Interviewer: The target is a glutaredoxin domain-containing protein from Bdelloidea: MSSSGSGDKASGNSIKDEINQLIKDHKVMVFSKTSLIFFLLYKGPYCTKAKKILGKYKIKDYKVIELDKMKNGDDYQDELGRITDADTVPRVFIDGECIGGGDDTERLEKQGELEKKLKKVNALEE

The starting design is a 64-residue minibinder: NLPPISESDKRFVRDIARRLRRYVEEGDYEEVARLWEEVVKPNQDRSREIVKRYPKFVEEVAKQ

Folding the sequences together gives this model.
């Protein structure tokens, strides 16, 4: 486990590319945390709320990545903060567009706009 | 000096960890929400205190 080298700056650029590829490859992409510490401290319902709401739909191209199950998940979260307007989880993307977090997903669901967005990008199974 | 974590608190954390891991692996986010609403939220002060006082224990359980 020798990850202390300064060459990891190039790894940071690779993380950006990987995140952008994940966002492009999936109609719905969710970056989340599910760790016990996060769940016990930070009211894990934000990530749970987003996934519960999205799970009501039959989304044909839906990916969830749990950052706290990754060795370098903090680096991914930092890069997501640079890509979006927040470095918090969850970060939810529909067809490449960040719609925000758990509260934003819930707001769109209550407004009927979440289903419209999913249909517009052909993300729902029939 | 902090006393050792109680067996009751160990069981509390371990039970939550086991269920959370299972439900997330199964994609059963209805059950994750129920675990939060029925177990963690009613015991928020207890769970926050355990994390504050025994962070190494919680981290060890989280690593499995």

Where do they meet?

Designer: Mainly at a hydrophobic, largely helical stretch of the target containing Leu36, Ile37, Phe39, Leu40, Leu41 and Tyr42. Nearby are its Thr48 and several lysines, including Lys51, Lys52 and Lys69. All four binder helices contribute. Every structure and outcome here is computed, and none is confirmed by experiment.

Interviewer: How does the binder's A17V, E30M mutant compare with the start, our working design?

Designer: It is predicted to bind more weakly, with no reliable pose. Ala17 originally touches the target's Leu36, and Glu30 forms a salt bridge with its Lys52. Valine may crowd the first contact, and methionine has no charge for the second. We keep neither.

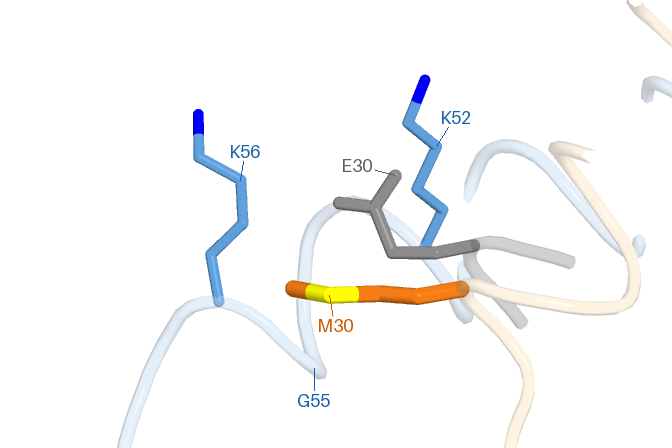
E30M near the target's Lys52, Gly55 and Lys56, with the old side chain gray, the new one orange and target residues blue. Throughout, dashed lines are the polar contacts of just the one model drawn; the description keeps to bonds found in a majority of the models.

Interviewer: What do I16L, L20Q, V24P and E30V do to complex formation?

Designer: It is predicted to be disfavoured, and the placement becomes uncertain. The binder's Ile16 and Leu20 normally cover the target's Phe39, and Val24 meets its Thr34. Polar glutamine, proline in helix 1 and the missing Glu30 charge are all plausible causes.

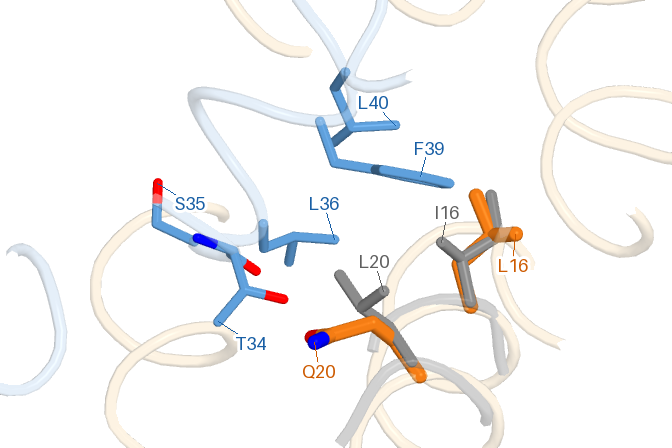
I16L and L20Q, overlaid on the earlier pose, near the target's Leu36, Phe39 and Leu40.

Interviewer: Would the S47A, Q64L mutant bind less well than the working design?

Designer: No, about as well in the prediction, so the start stays. Alanine rests against the target's Leu40 just as serine does, and the binder's terminal residue makes no lasting contact either way.

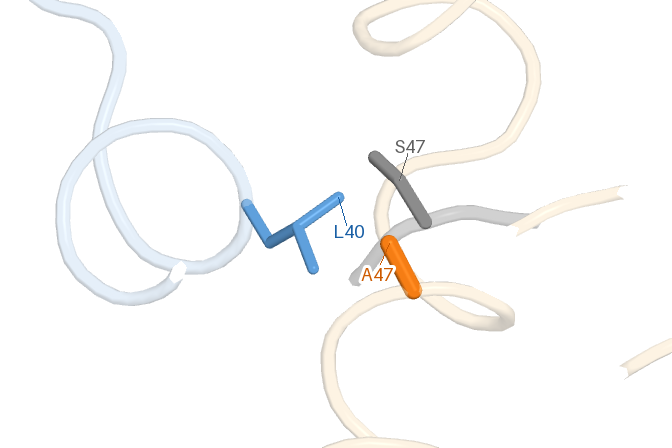
S47A beside the target's Leu40.

Interviewer: What's the likely effect of Y29Q with L35Y?

Designer: Likely a loss in binding, with no dependable pose. In helix 2, Tyr29 lies against the target's Lys51 and Leu35 against its Phe39. Glutamine gives up a ring that can cover a lysine's hydrocarbon stem, while tyrosine at 35 may be too bulky.

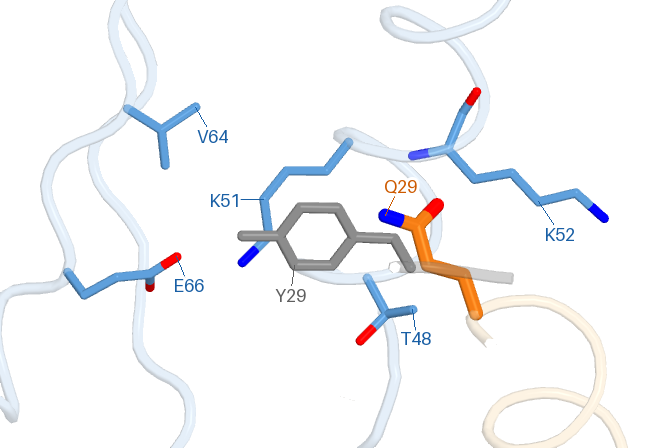
Y29Q near the target's Thr48, Lys51 and Lys52.

Interviewer: How does binding shift, if at all, with R48F and E59A?

Designer: It isn't predicted to shift appreciably. Phenylalanine removes a positive charge near the target's Lys43 and reaches its Leu41, while the binder's Val40 gains contact with the target's Leu40. Ala59 gives up a faint touch on the target's Ile37. These apparent improvements bring no net benefit, so neither substitution stays.

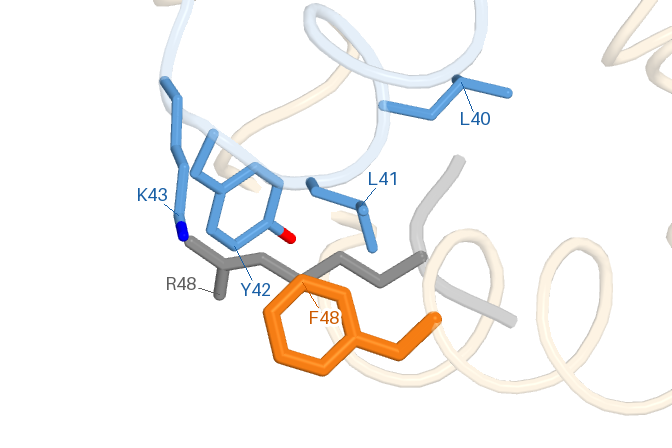
R48F beside the target's Leu40, Leu41, Tyr42 and Lys43.

Interviewer: Describe how the V13L, E30L, A33H, A62L mutant binds.

Designer: More weakly than the working design, by prediction, and without a clear pose. The binder's Val13 and Ala62 sit by the target's Leu36, and Ala33 grazes its Thr48 and Lys52. All three grow, possibly causing crowding, and the Glu30 charge goes again.

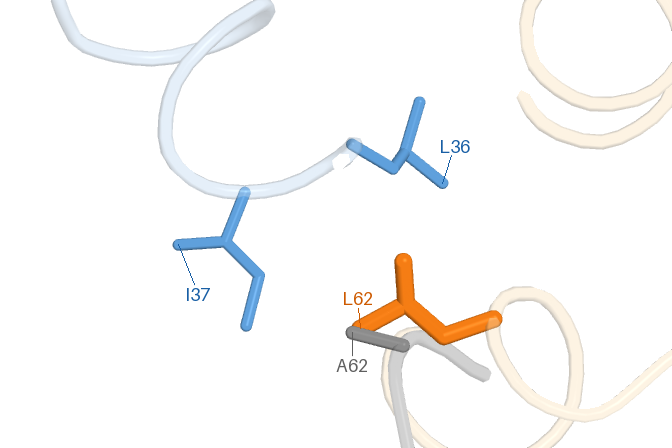
A62L near the target's Leu36 and Ile37.

Interviewer: Predict the outcome of Y29F with Q44L.

Designer: Complex formation is predicted to be favoured, and this becomes the working design. The ring at 29 now reaches the target's Lys52 as well as Lys51. In helix 3, Gln44 only brushes the target's Lys43, whereas leucine settles against its Tyr42. The binder's Trp36 loses contact with Lys43, but the added nonpolar packing may outweigh that.

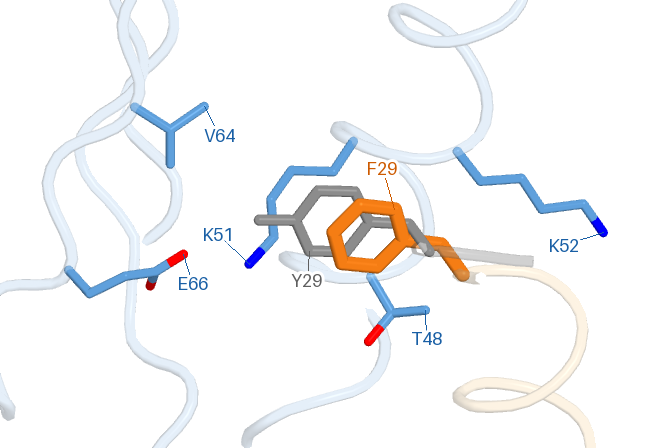
Y29F near the target's Thr48, Lys51 and Lys52.

Interviewer: Would F29Y with V40M bind less well?

Designer: No, it is predicted to bind far better, and we carry both forward. The restored Tyr29 touches the same two lysines. Val40 reaches only the target's Phe39, but the longer, flexible methionine spans its Phe39, Leu40 and Tyr42. The binder's Trp36 also gains contact with the target's Gly44 and Thr48, hydrogen bonding to the latter. That points toward methionine, although the substitutions aren't separated.

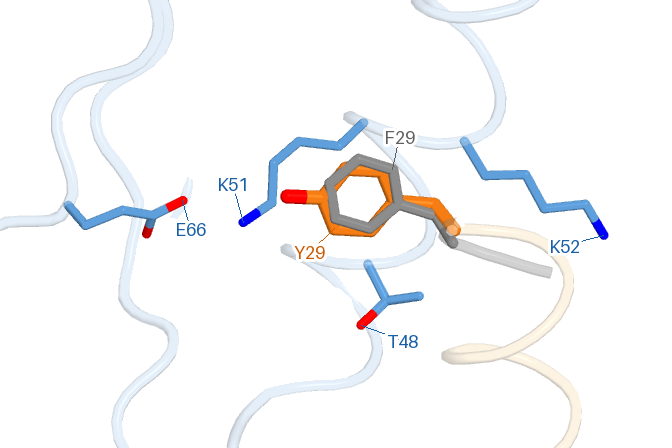
F29Y near the target's Thr48, Lys51 and Lys52.

Interviewer: What should we expect from E30Y and L35F?

Designer: Likely a large loss in binding, with no trustworthy pose. Tyrosine cannot replace the salt bridge to the target's Lys52, and a rigid ring at 35 may fit poorly where leucine meets the target's Phe39.

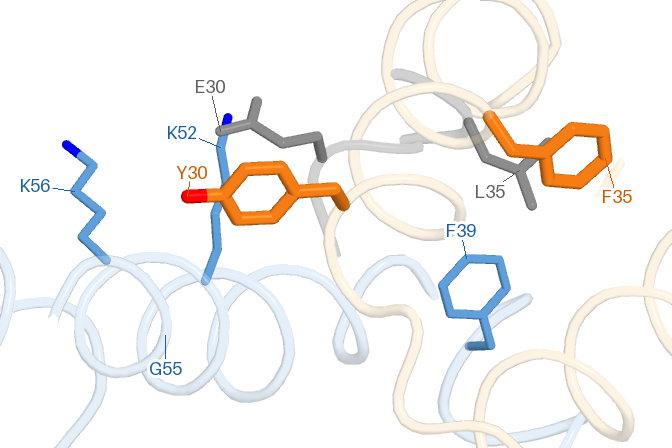
E30Y and L35F near the target's Phe39 and Lys52.

Interviewer: Does binding shift with L20F and V51A?

Designer: It shifts sharply downward in the prediction, and the pose is unresolved. Leu20 already touches the target's Phe39, so a ring may overfill that space. Val51 in helix 3 covers the target's Leu40 and Leu41, where alanine could leave a gap.

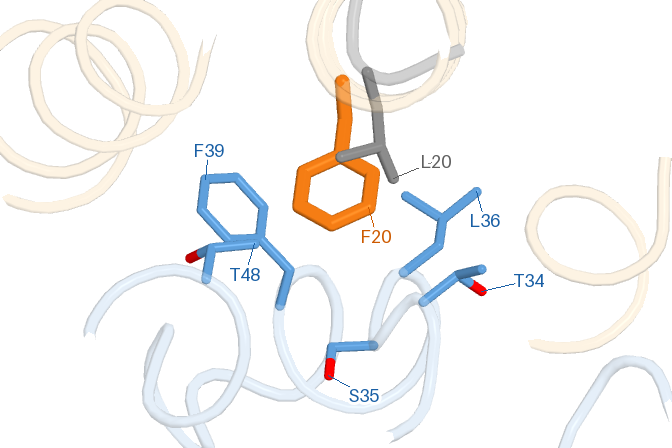
L20F near the target's Leu36, Phe39 and Thr48.

Interviewer: How does the V24D, L35I mutant compare with the working design?

Designer: It is predicted to bind more weakly. Val24 has only a glancing contact with the target's Thr34. Aspartate hydrogen bonds to that residue and pairs with the target's Lys69, but also approaches its negative Glu66. Repulsion and the cost of shedding water may outweigh the new bonds. Ile35 still touches the target's Phe39, though its branching suits a helix less well.

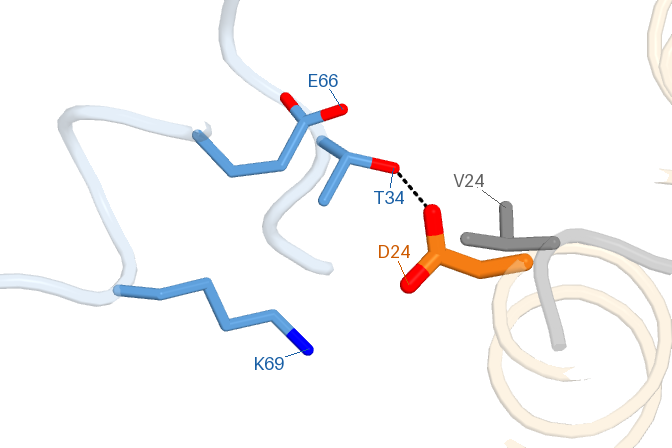
V24D beside the target's Thr34, Glu66 and Lys69.

Interviewer: What is the outlook for the complex with S8E and A62E?

Designer: Its formation is predicted to be favoured, and both enter the working design. In helix 4, Ala62 simply touches the target's Leu36. Glutamate keeps that contact, adds the target's Ser35, hydrogen bonds to the Leu36 backbone and forms a salt bridge with Lys69. Position 8 stays off the interface, so Glu62 is the likelier contributor.

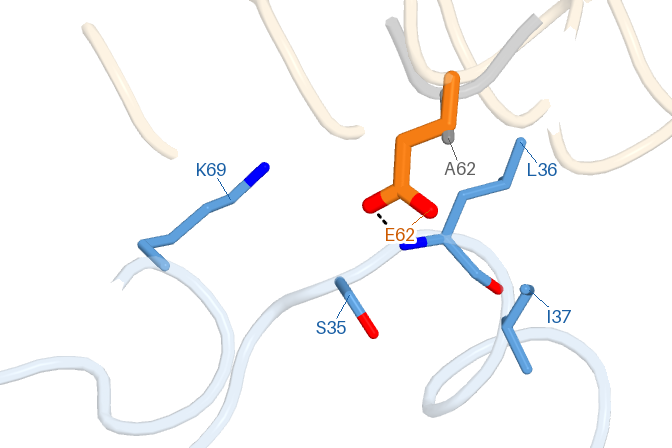
A62E beside the target's Ser35, Leu36, Ile37 and Lys69.

Interviewer: Would the E31R, L44Q mutant bind less well?

Designer: Yes, far less well, according to the prediction. Position 31 has no stable target contact, and glutamine still meets the target's Tyr42. However, the binder's Met40 loses Tyr42, and Trp36 loses its packing and hydrogen bond with the target's Thr48. Leu20 gaining the target's Leu36 seems poor compensation for that loosened centre.

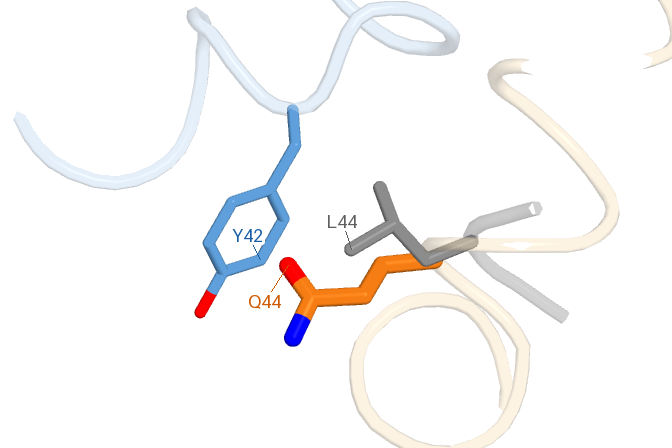
L44Q beside the target's Tyr42.

Interviewer: What's the likely effect of E30A, L35V, V58E and E62Y?

Designer: Likely a large loss in binding, with no settled pose. The salt bridges to the target's Lys52 and Lys69 both become impossible, and the side chain facing its Phe39 shrinks. Position 58 also gains a charge where valine nestles among the target's Leu36, Ile37 and Leu40. Any of these could matter.

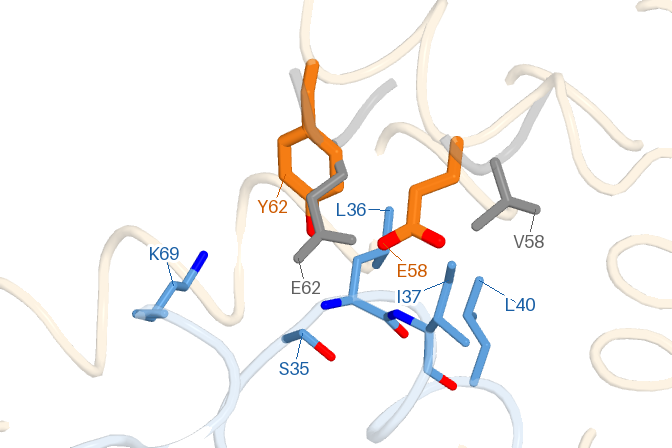
E62Y and V58E, overlaid on the earlier pose, near the target's Leu36, Ile37, Leu40 and Lys69.

Interviewer: Which way does binding move, if at all, with I16H and L44F?

Designer: Steeply downward, the prediction says, leaving the placement uncertain. Histidine is more polar than isoleucine, probably a poor match for the target's Phe39 and Leu40. Phenylalanine may also sit awkwardly where leucine meets the target's Tyr42.

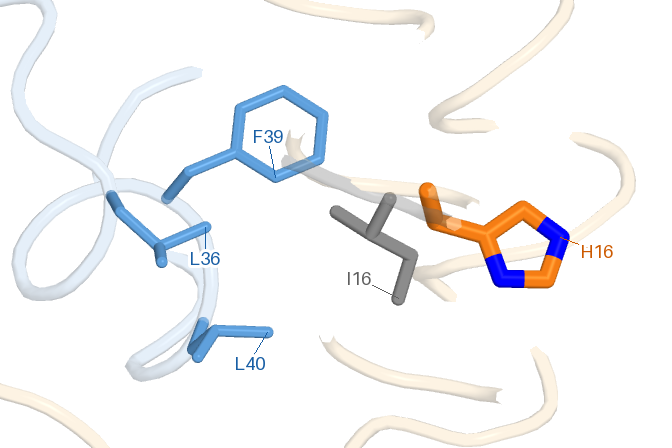
I16H, overlaid on the earlier pose, near the target's Leu36, Phe39 and Leu40.

Interviewer: Describe how the S47N, R53K mutant binds.

Designer: It is predicted to bind much more weakly than the working design. Here Ser47 hydrogen bonds to the backbone of the target's Leu40, while asparagine only leans on that residue. The binder's Arg48 loses its packing and backbone hydrogen bond with the target's Leu41, and Met40 loses the target's Tyr42. Position 53 makes no steady contact, though an indirect effect is possible.

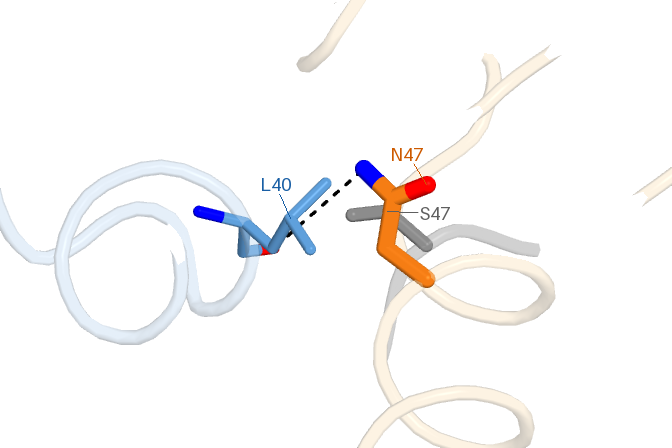
S47N beside the target's Leu40.

Interviewer: Predict the outcome of L44Q with R53K.

Designer: Complex formation is predicted to be strongly disfavoured. Gln44 keeps touching the target's Tyr42, and Ser47 gains packing against its Leu40. But once more Met40 parts from Tyr42 and Trp36 from the target's Thr48. The repeat suggests leucine supports those contacts in this setting, although Lys53 is also shared with the previous mutant.

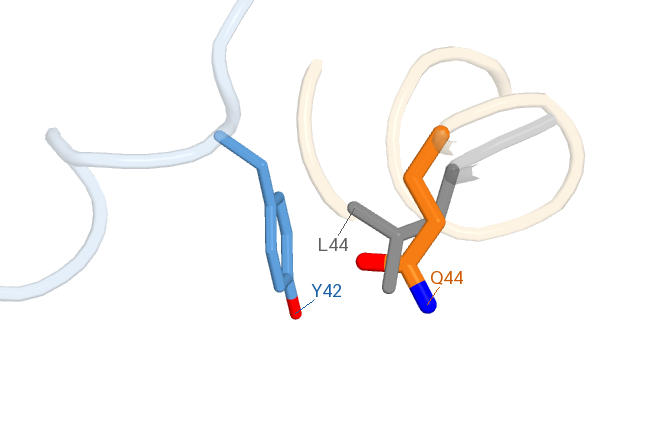
L44Q beside the target's Tyr42.

Interviewer: Would the F12L, R21K, L44Q, S47N mutant bind less well?

Designer: No, it is predicted to bind better, and all four are kept. Gln44 meets the target's Tyr42, and Asn47 trades serine's hydrogen bond for packing on its Leu40. This time Trp36 and Met40 hold their contacts. The binder's Val32 gains the target's Phe39 as Ile16 and Leu35 lose it, and Arg48 loses its hydrogen bond. Positions 12 and 21 are off the interface. The contacts don't explain the gain, but the effects at 44 and 47 evidently depend on the surrounding sequence.

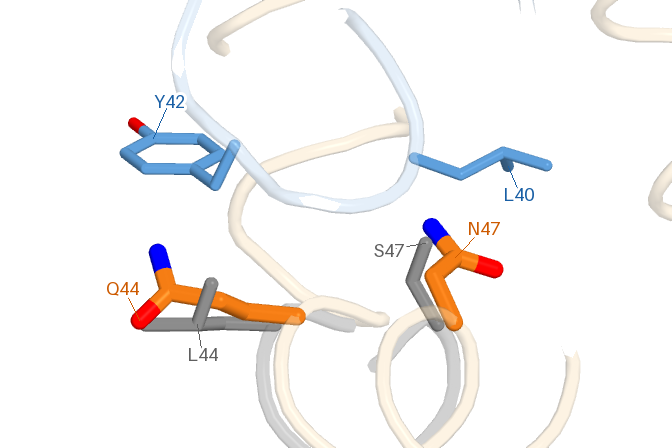
L44Q and S47N beside the target's Leu40 and Tyr42.

Interviewer: Which design comes out best overall?

Designer: That one, with this sequence: NLPPISEEDKRLVRDIARRLKRYVEEGDYEEVARLWEEVMKPNQDRNREIVKRYPKFVEEVEKQ

It carries S8E, F12L, R21K, V40M, S47N and A62E relative to the start. It is predicted to bind far better, with a confidently modelled interface.

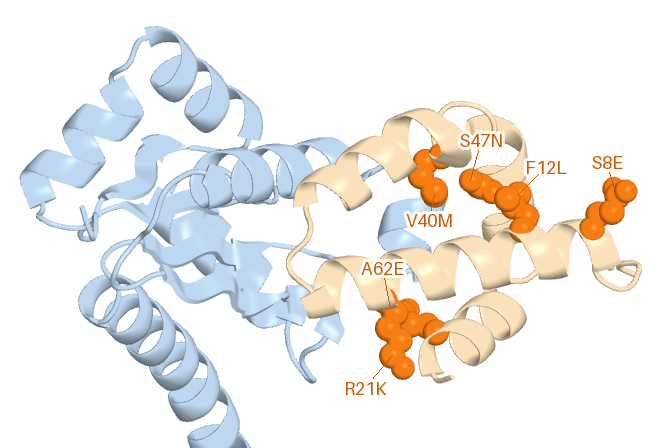
The final complex, with the target pale blue, the binder pale orange and side chains that differ from the start as orange spheres.

Interviewer: So what does this target want from a binder?

Designer: The predictions favour close nonpolar coverage of its hydrophobic stretch. At the centre, the binder's Met40 spans the target's Phe39, Leu40 and Tyr42, and Trp36 adds a broad ring and a hydrogen bond to its Thr48. Around them go aliphatic side chains at binder positions 16, 20, 32, 51, 58 and 61, with a small one at 17.

At the edges, they favour a ring at 29 against the target's Lys51 and Lys52, and glutamates at 30 and 62 for its Lys52 and Lys69. Every mutant lacking Glu30 loses its pose, though always alongside other substitutions.

They argue against replacing the binder's Leu35, putting rings or polar groups at 16 and 20, charging 58, or placing an acid near the target's Glu66. Those warnings also come from combined substitutions. Binder positions 44 and 47 are best judged in context, with an eye on whether Trp36 and Met40 keep their modelled contacts.